# A nanobody against a Microbulbifer outer membrane protein

A loop phenylalanine is the most distinctive residue of this site on an outer membrane protein from Microbulbifer. The site also includes a helical stretch of methionine, valine and leucine, a proline-rich loop, and a loop with an aspartate among leucines. Every structure and binding outcome described here is computed rather than measured.

Target sequence: MKSTSLLAAALALVLGAGQAFADYEKGSIILRMGAGLVDPDDDSNWLRLDGTQLPDTRLYVDDGESATITGTWLFADHWGLGLLAAFPFNHDLKVSGLPDPAGGTPLGRINLGDTDQLPPTLTVQWFPVCVESWVQPYVGLGINYTTFMDENISRTANDYFMMVLGAQAGAHLKLDDSWGLAGELGIDIALGRESRWLVNAAVWYLDLDTEARIRFPTNFGRTVIKTDIDFDPWVYSVGIGYRF

Starting nanobody: EVQLVESGGGLVQPGGSLRLSCAASRFTISRYILYWVRQAPGKGLEWVSEIISIIDLKKYPDSVKGRFTISRDNAKNTLYLQMNSLRPEDTAVYYCAAHGVTVDDDGEFTKKDYRGQGTLVTVSS

Folding the sequences together gives this model.
Amino acid sequence: MKSTSLLAAALALVLGAGQAFADYEKGSIILRMGAGLVDPDDDSNWLRLDGTQLPDTRLYVDDGESATITGTWLFADHWGLGLLAAFPFNHDLKVSGLPDPAGGTPLGRINLGDTDQLPPTLTVQWFPVCVESWVQPYVGLGINYTTFMDENISRTANDYFMMVLGAQAGAHLKLDDSWGLAGELGIDIALGRESRWLVNAAVWYLDLDTEARIRFPTNFGRTVIKTDIDFDPWVYSVGIGYRF
Amino acid sequence: EVQLVESGGGLVQPGGSLRLSCAASRFTISRYILYWVRQAPGKGLEWVSEIISIIDLKKYPDSVKGRFTISRDNAKNTLYLQMNSLRPEDTAVYYCAAHGVTVDDDGEFTKKDYRGQGTLVTVSS
């Protein structure tokens, strides 16, 4: 999908390698690649079936891992524009509290399905130390946009919907896109006093809220199960970068 | 074995009311999706009401919404259908039915379905 953009970035990296200027000054560009982890601090309200609340139900979101591509453009000394991009993160979804058809206590966590998500994030970054330092901590504040794709419902969840809730066919899951605030903390460490290569570690906290909708046909038309989910994830990345 | 027995059908004038009952034996209705279907002479089955007992959710098609009310009494293990403002097109054999599941020791769901014999409702001037 974005292979052409990655190739162009790689070519720019190679073409820029011959210049030796002060490190983190106005005009500098840093590109980084790494391994990322999205660790949701998830919370949801009760599931609602066609508007009727299902008491004590909750949806859960597991961690997701992927490759990250991040960058910084220093538009002024000590100030940069940062971008977090990544290949899609896959997150397993679970639900708890559904009524047990045999009676007694509600069901525990059962597998609901999974989703892919992309959390592109744009931040304004502040690099407080001297521009020549080979160790560059930074903080950032900005905006996250998250989109979801390839949502799937597990066989276990579909069986429950068909047998207990009257579904006549497999259910469809959809999660809404999200816009929110983002905070960032990171550090770049050069791999030598004059090296343009660096290692990076970064963490983001994203204000990420969405609504999950599950739809299936029944004898009385379509049924919709909704819940609002706060992902609010911590996103971690470690990797290697290059300063142009 | 498991029985659903409908009662309360009969002849009623248009605008009148009837209350159908469905007594269940050898299973507990509170854990089932309970519903009423009807079959008018020479026509197919039509769903007229549903209750998902576990979550107490009641559903009605537009043809009967506002006129029919499904209910249950768990102590008597009986399902009811209150039919008000009856019209000649409501004439049909009315059946109660139950759809349920059980969870075995392995966590697998097993489907259970039951249907009664029906009770005739005639709406005629």

Numbering runs sequentially along each chain and follows no antibody scheme. Each candidate is made from, and compared with, the best design so far, called the template.

## CDR contacts with the proline loop and helix

The first candidate changes binder Ile54 to Thr in CDR2 and is a poorer predicted binder. Ile54 rests against target Pro99 and Pro101, whereas the variant cannot be placed reliably on the target. A smaller, more polar side chain may suit the nonpolar proline rings less well. Ile54 stays.

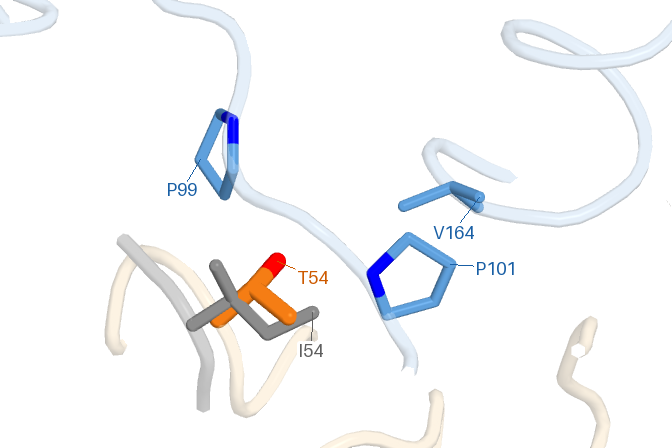
Binder Ile54 to Thr beside target Pro99, Pro101 and Val164, with the old side chain gray, the new one orange and target residues blue. Dashes in these pictures mark polar contacts in a single prediction; the text counts only contacts that most of the models share.

Changing binder Phe109 to Ile in CDR3 gives a comparable predicted binder. Phenylalanine lies against target Asp159 and Met163, while isoleucine keeps only Met163. The Asp159 contact therefore seems dispensable, and the template is unchanged.

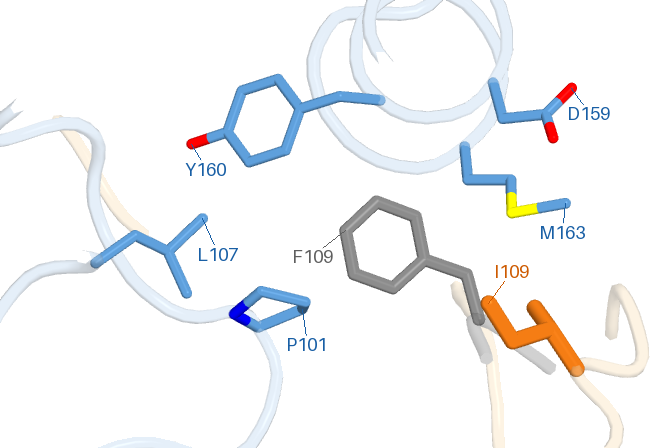
Binder Phe109 to Ile near target Pro101, Asp159, Tyr160 and Met163.

Binder Arg31 to Thr, in CDR1, leaves predicted binding about level. Arginine touches target Ala102 and hydrogen-bonds to its backbone, and threonine does the same with Pro101. One backbone contact appears to compensate for the other. The template keeps Arg31.

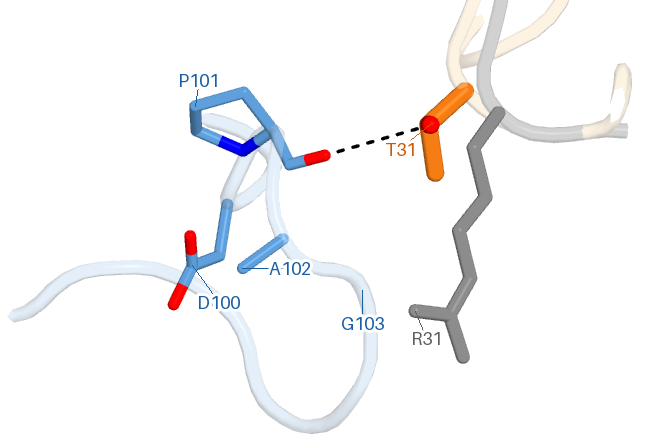
Binder Arg31 to Thr beside target Asp100, Pro101, Ala102 and Gly103.

With binder Lys111 to Phe in CDR3, the candidate is neither a better nor a poorer predicted binder. Lysine only grazes target Met163, and phenylalanine settles against it. Aromatic rings generally pair well with methionine, but this contact brings no evident gain, and the replacement is not kept.

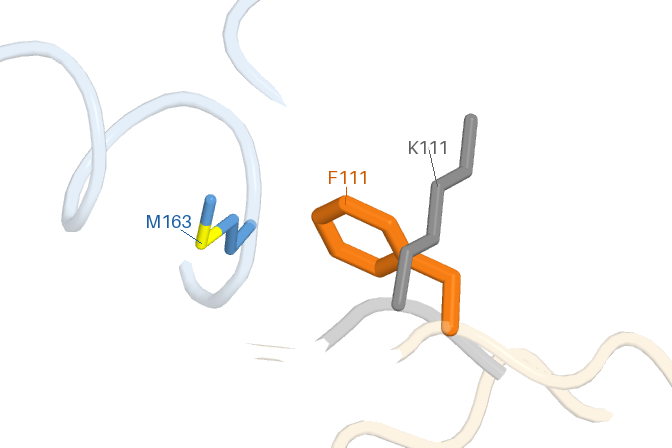
Binder Lys111 to Phe next to target Met163.

## Around target Phe220 and Asp50

The next candidate combines binder Glu50 to Met in CDR2 with His99 to Gln and Phe109 to Trp in CDR3, and it is a better predicted binder. Met50 lies against target Phe220, as the glutamate does. Gln99 gives up the histidine's hydrogen bond to the backbone of target Met163 and only brushes Gly166. Trp109 keeps target Met163 but loses Asp159. Meanwhile, target Phe220 gains contact with binder Tyr35 and parts from binder Lys59 and Pro61.

Exchanging a carboxylate for a nonpolar side chain beside a phenyl ring is a plausible benefit, although this candidate isolates none of the replacements. All three enter the template.

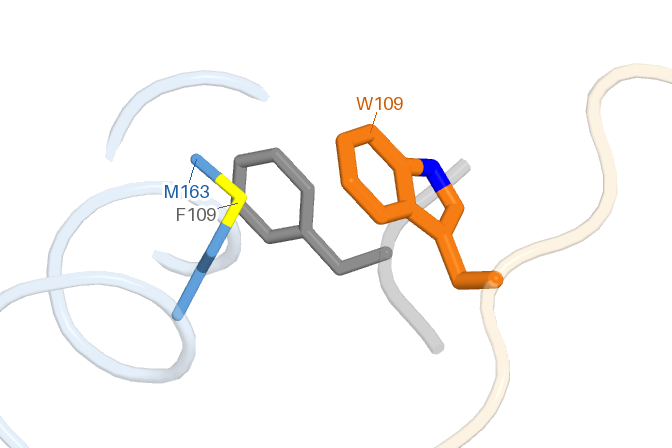
Binder Phe109 to Trp beside target Met163, with the old binder laid onto the new pose.

Changing binder Lys59 to Gln in CDR2 makes a poorer predicted binder. Lysine forms a salt bridge with target Asp50 and a hydrogen bond to Thr223. Neutral glutamine makes neither and merely skims target Asp50 and Phe220. The lost polar contacts probably explain the decline, and Lys59 stays.

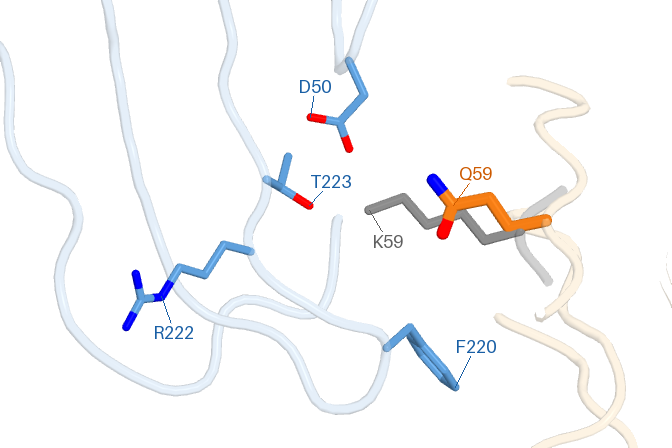
Binder Lys59 to Gln among target Asp50, Phe220, Arg222 and Thr223.

## The nonpolar surface along the helix

Binder Ile54 to Val yields a similar predicted binder. In this template isoleucine contacts target Pro99, and valine reaches both Pro99 and Val164. Valine is about the size of threonine, so the earlier loss may reflect polarity more than size, though the templates differ. Ile54 is retained.

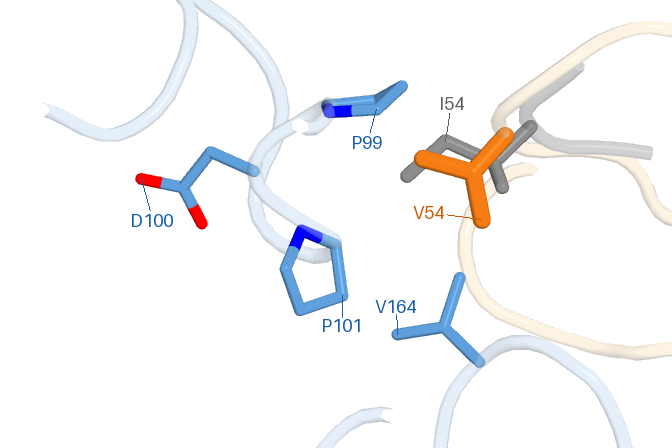
Binder Ile54 to Val near target Pro99, Asp100, Pro101 and Val164.

The candidate carrying binder Ile33 to Val in CDR1 is a poorer predicted binder. Ile33 touches both target Leu165 and Phe220, spanning the helix and the phenylalanine loop. The variant has no dependable pose, so its contacts are unknown, but valine may be too short to cover that span. The template keeps Ile33.

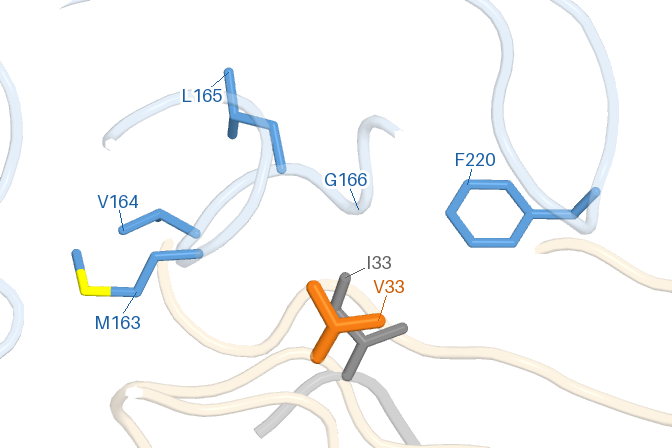
Binder Ile33 to Val beside target Met163, Val164, Leu165 and Phe220.

Reverting binder Trp109 to Phe produces a roughly equivalent predicted binder. Both rings meet target Met163. Phenylalanine also regains target Asp159, and binder Lys111 picks up a hydrogen bond to target Gln168. Tryptophan thus seems unnecessary for the earlier gain, which points toward Met50, Gln99 or both. Trp109 remains in the template.

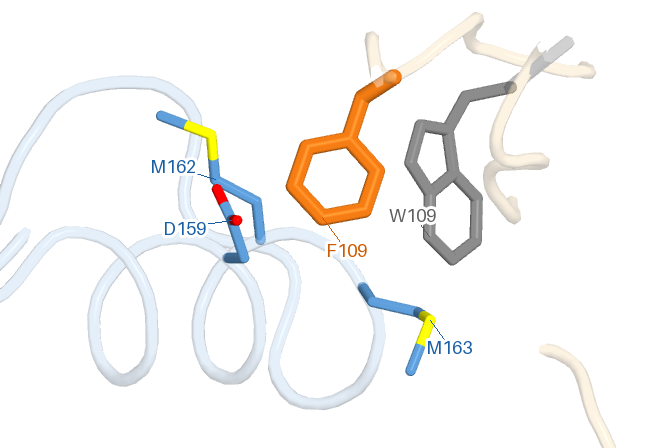
Binder Trp109 to Phe near target Asp159, Met162 and Met163, with the old binder laid onto the new pose.

## The loops bearing target Leu49 and Pro101

Binder Leu57 to Val, in CDR2, gives a better predicted binder. Both side chains sit against target Leu49 and Thr52, so the contacts do not explain the difference. The compact, beta-branched valine might fit more easily or steady the local backbone. Val57 is carried forward.

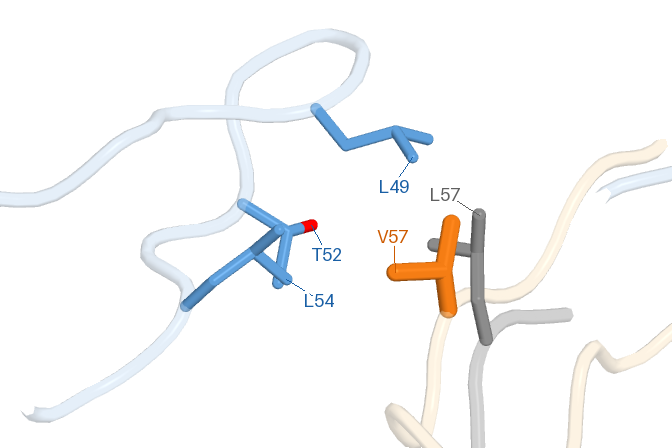
Binder Leu57 to Val beside target Leu49, Thr52 and Leu54.

Applied to this template, binder Arg31 to Thr makes a better predicted binder. Arginine's contact and backbone hydrogen bond with target Ala102 disappear, and threonine scarcely reaches Pro101. Elsewhere, binder Ile54 gains contact with target Val164, and binder Lys59 lies more closely against target Asp50.

The benefit may therefore come from a shift in how the nanobody sits. The same replacement is neutral in the starting design, so its value appears to depend on the rest of the binder. Thr31 joins the template.

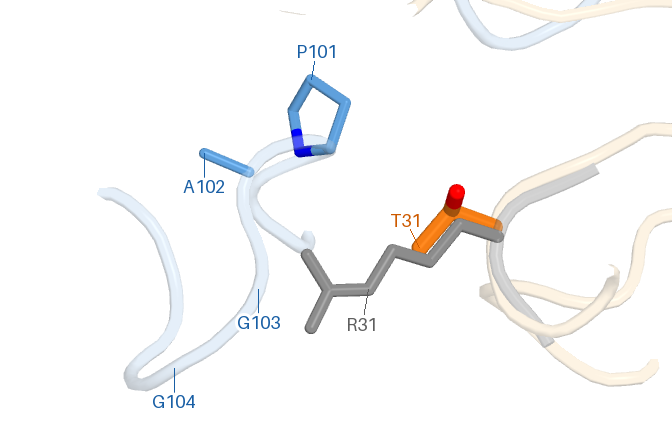
Binder Arg31 to Thr near target Pro101, Ala102, Gly103 and Gly104.

## Contacts with target Met163, Phe220 and Asp50

A candidate combining binder Met50 to Ile in CDR2 with Gly100 to Phe and Val101 to Ile in CDR3 is a far poorer predicted binder. In the template, Met50 meets target Phe220, Gly100 lightly touches target Met163, and Val101 rests on target Pro101 and Met163. No trustworthy pose emerges for the variant. A ring in place of glycine could crowd the helix or reshape CDR3, but any of the three replacements may contribute. None is kept.

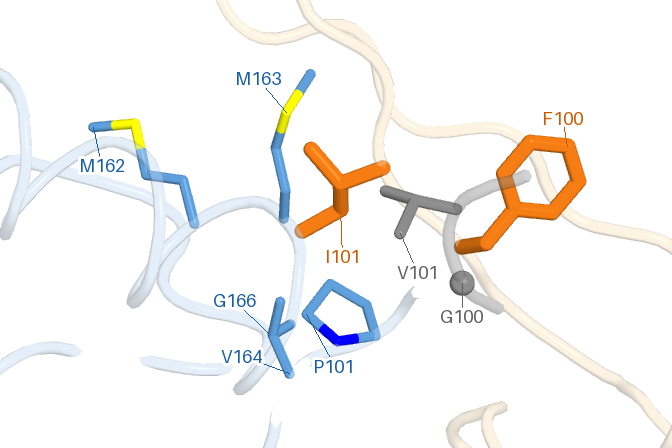
Binder Val101 to Ile and Gly100 to Phe near target Pro101, Met163 and Val164, with the variant laid onto the earlier design's pose.

Changing binder Lys59 to Phe results in a much poorer predicted binder. The close contact and salt bridge with target Asp50 are lost, along with the hydrogen bond to Thr223. The ring makes only glancing contact with target Leu49, Asp50 and Thr223. Like the glutamine result, this suggests that the spot favors a positively charged hydrogen-bond donor. Lys59 stays.

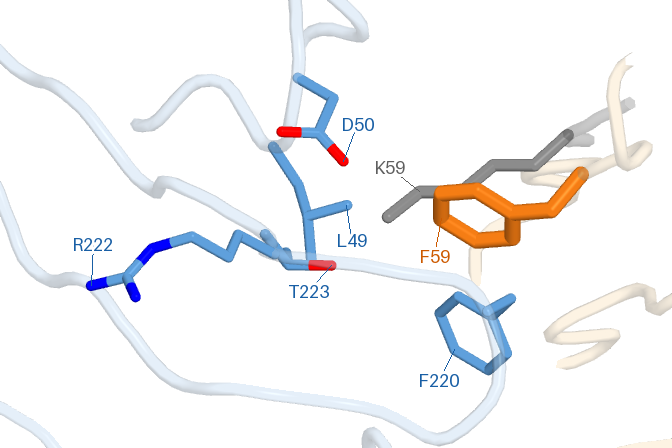
Binder Lys59 to Phe among target Leu49, Asp50, Phe220 and Thr223.

Together, binder Ile54 to Pro, Lys59 to Gln and Trp109 to Met give a far poorer predicted binder. Pro54 keeps target Val164 but loses Pro99. Gln59 hydrogen-bonds to target Asp50, without the salt bridge or the bond to Thr223. Trp109 in this template covers target Pro101, Tyr160, Met163 and Val164, of which methionine keeps only Met163.

Binder Gln99 gains a hydrogen bond to target Asn219, but binder Val57, Val101 and Val103 lose target Leu49, Pro101 and Ala102, respectively. Gln59 is unfavorable alone in an earlier template, and thinner nonpolar contact probably adds to the loss, although the effects cannot be separated. The template is unchanged.

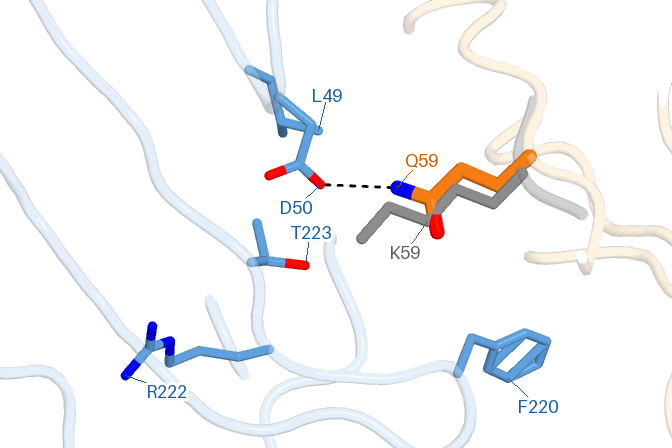
Binder Lys59 to Gln among target Leu49, Asp50, Arg222 and Thr223.

## The whole interface

The best design carries Arg31 to Thr, Glu50 to Met, Leu57 to Val, His99 to Gln and Phe109 to Trp. It is a far better predicted binder than the starting nanobody, and its interface is modelled with moderate confidence.

Final nanobody: EVQLVESGGGLVQPGGSLRLSCAASRFTISTYILYWVRQAPGKGLEWVSMIISIIDVKKYPDSVKGRFTISRDNAKNTLYLQMNSLRPEDTAVYYCAAQGVTVDDDGEWTKKDYRGQGTLVTVSS

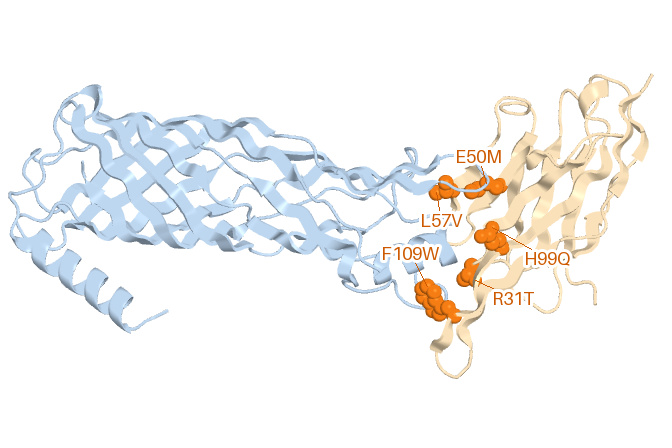
The whole final complex, with the target pale blue, the binder pale orange and side chains that differ from the start shown as orange spheres.

The predictions favor a largely nonpolar binding face with a charged anchor. Binder Ile33, Tyr35, Trp47 and Met50 gather around target Phe220, with isoleucine preferred to valine at position 33. Binder Lys59 supplies the anchor by pairing with target Asp50 and Thr223.

Binder Ile54, Ile55 and Val57 cover the nonpolar patches around target Pro99, Leu54 and Leu49. Position 54 accepts isoleucine or valine, while position 57 does better with valine than leucine. In CDR3, binder Val101 and Trp109 cover target Pro101 and Met163, and binder Val103 meets target Ala102. Position 109 also tolerates phenylalanine and, in the starting design, isoleucine. Binder Thr31 is favored only alongside the other retained replacements.

The predictions argue against losing the charge at binder position 59, shortening Ile33, putting polar threonine at 54, or combining isoleucine at 50 with added bulk at 100 and 101.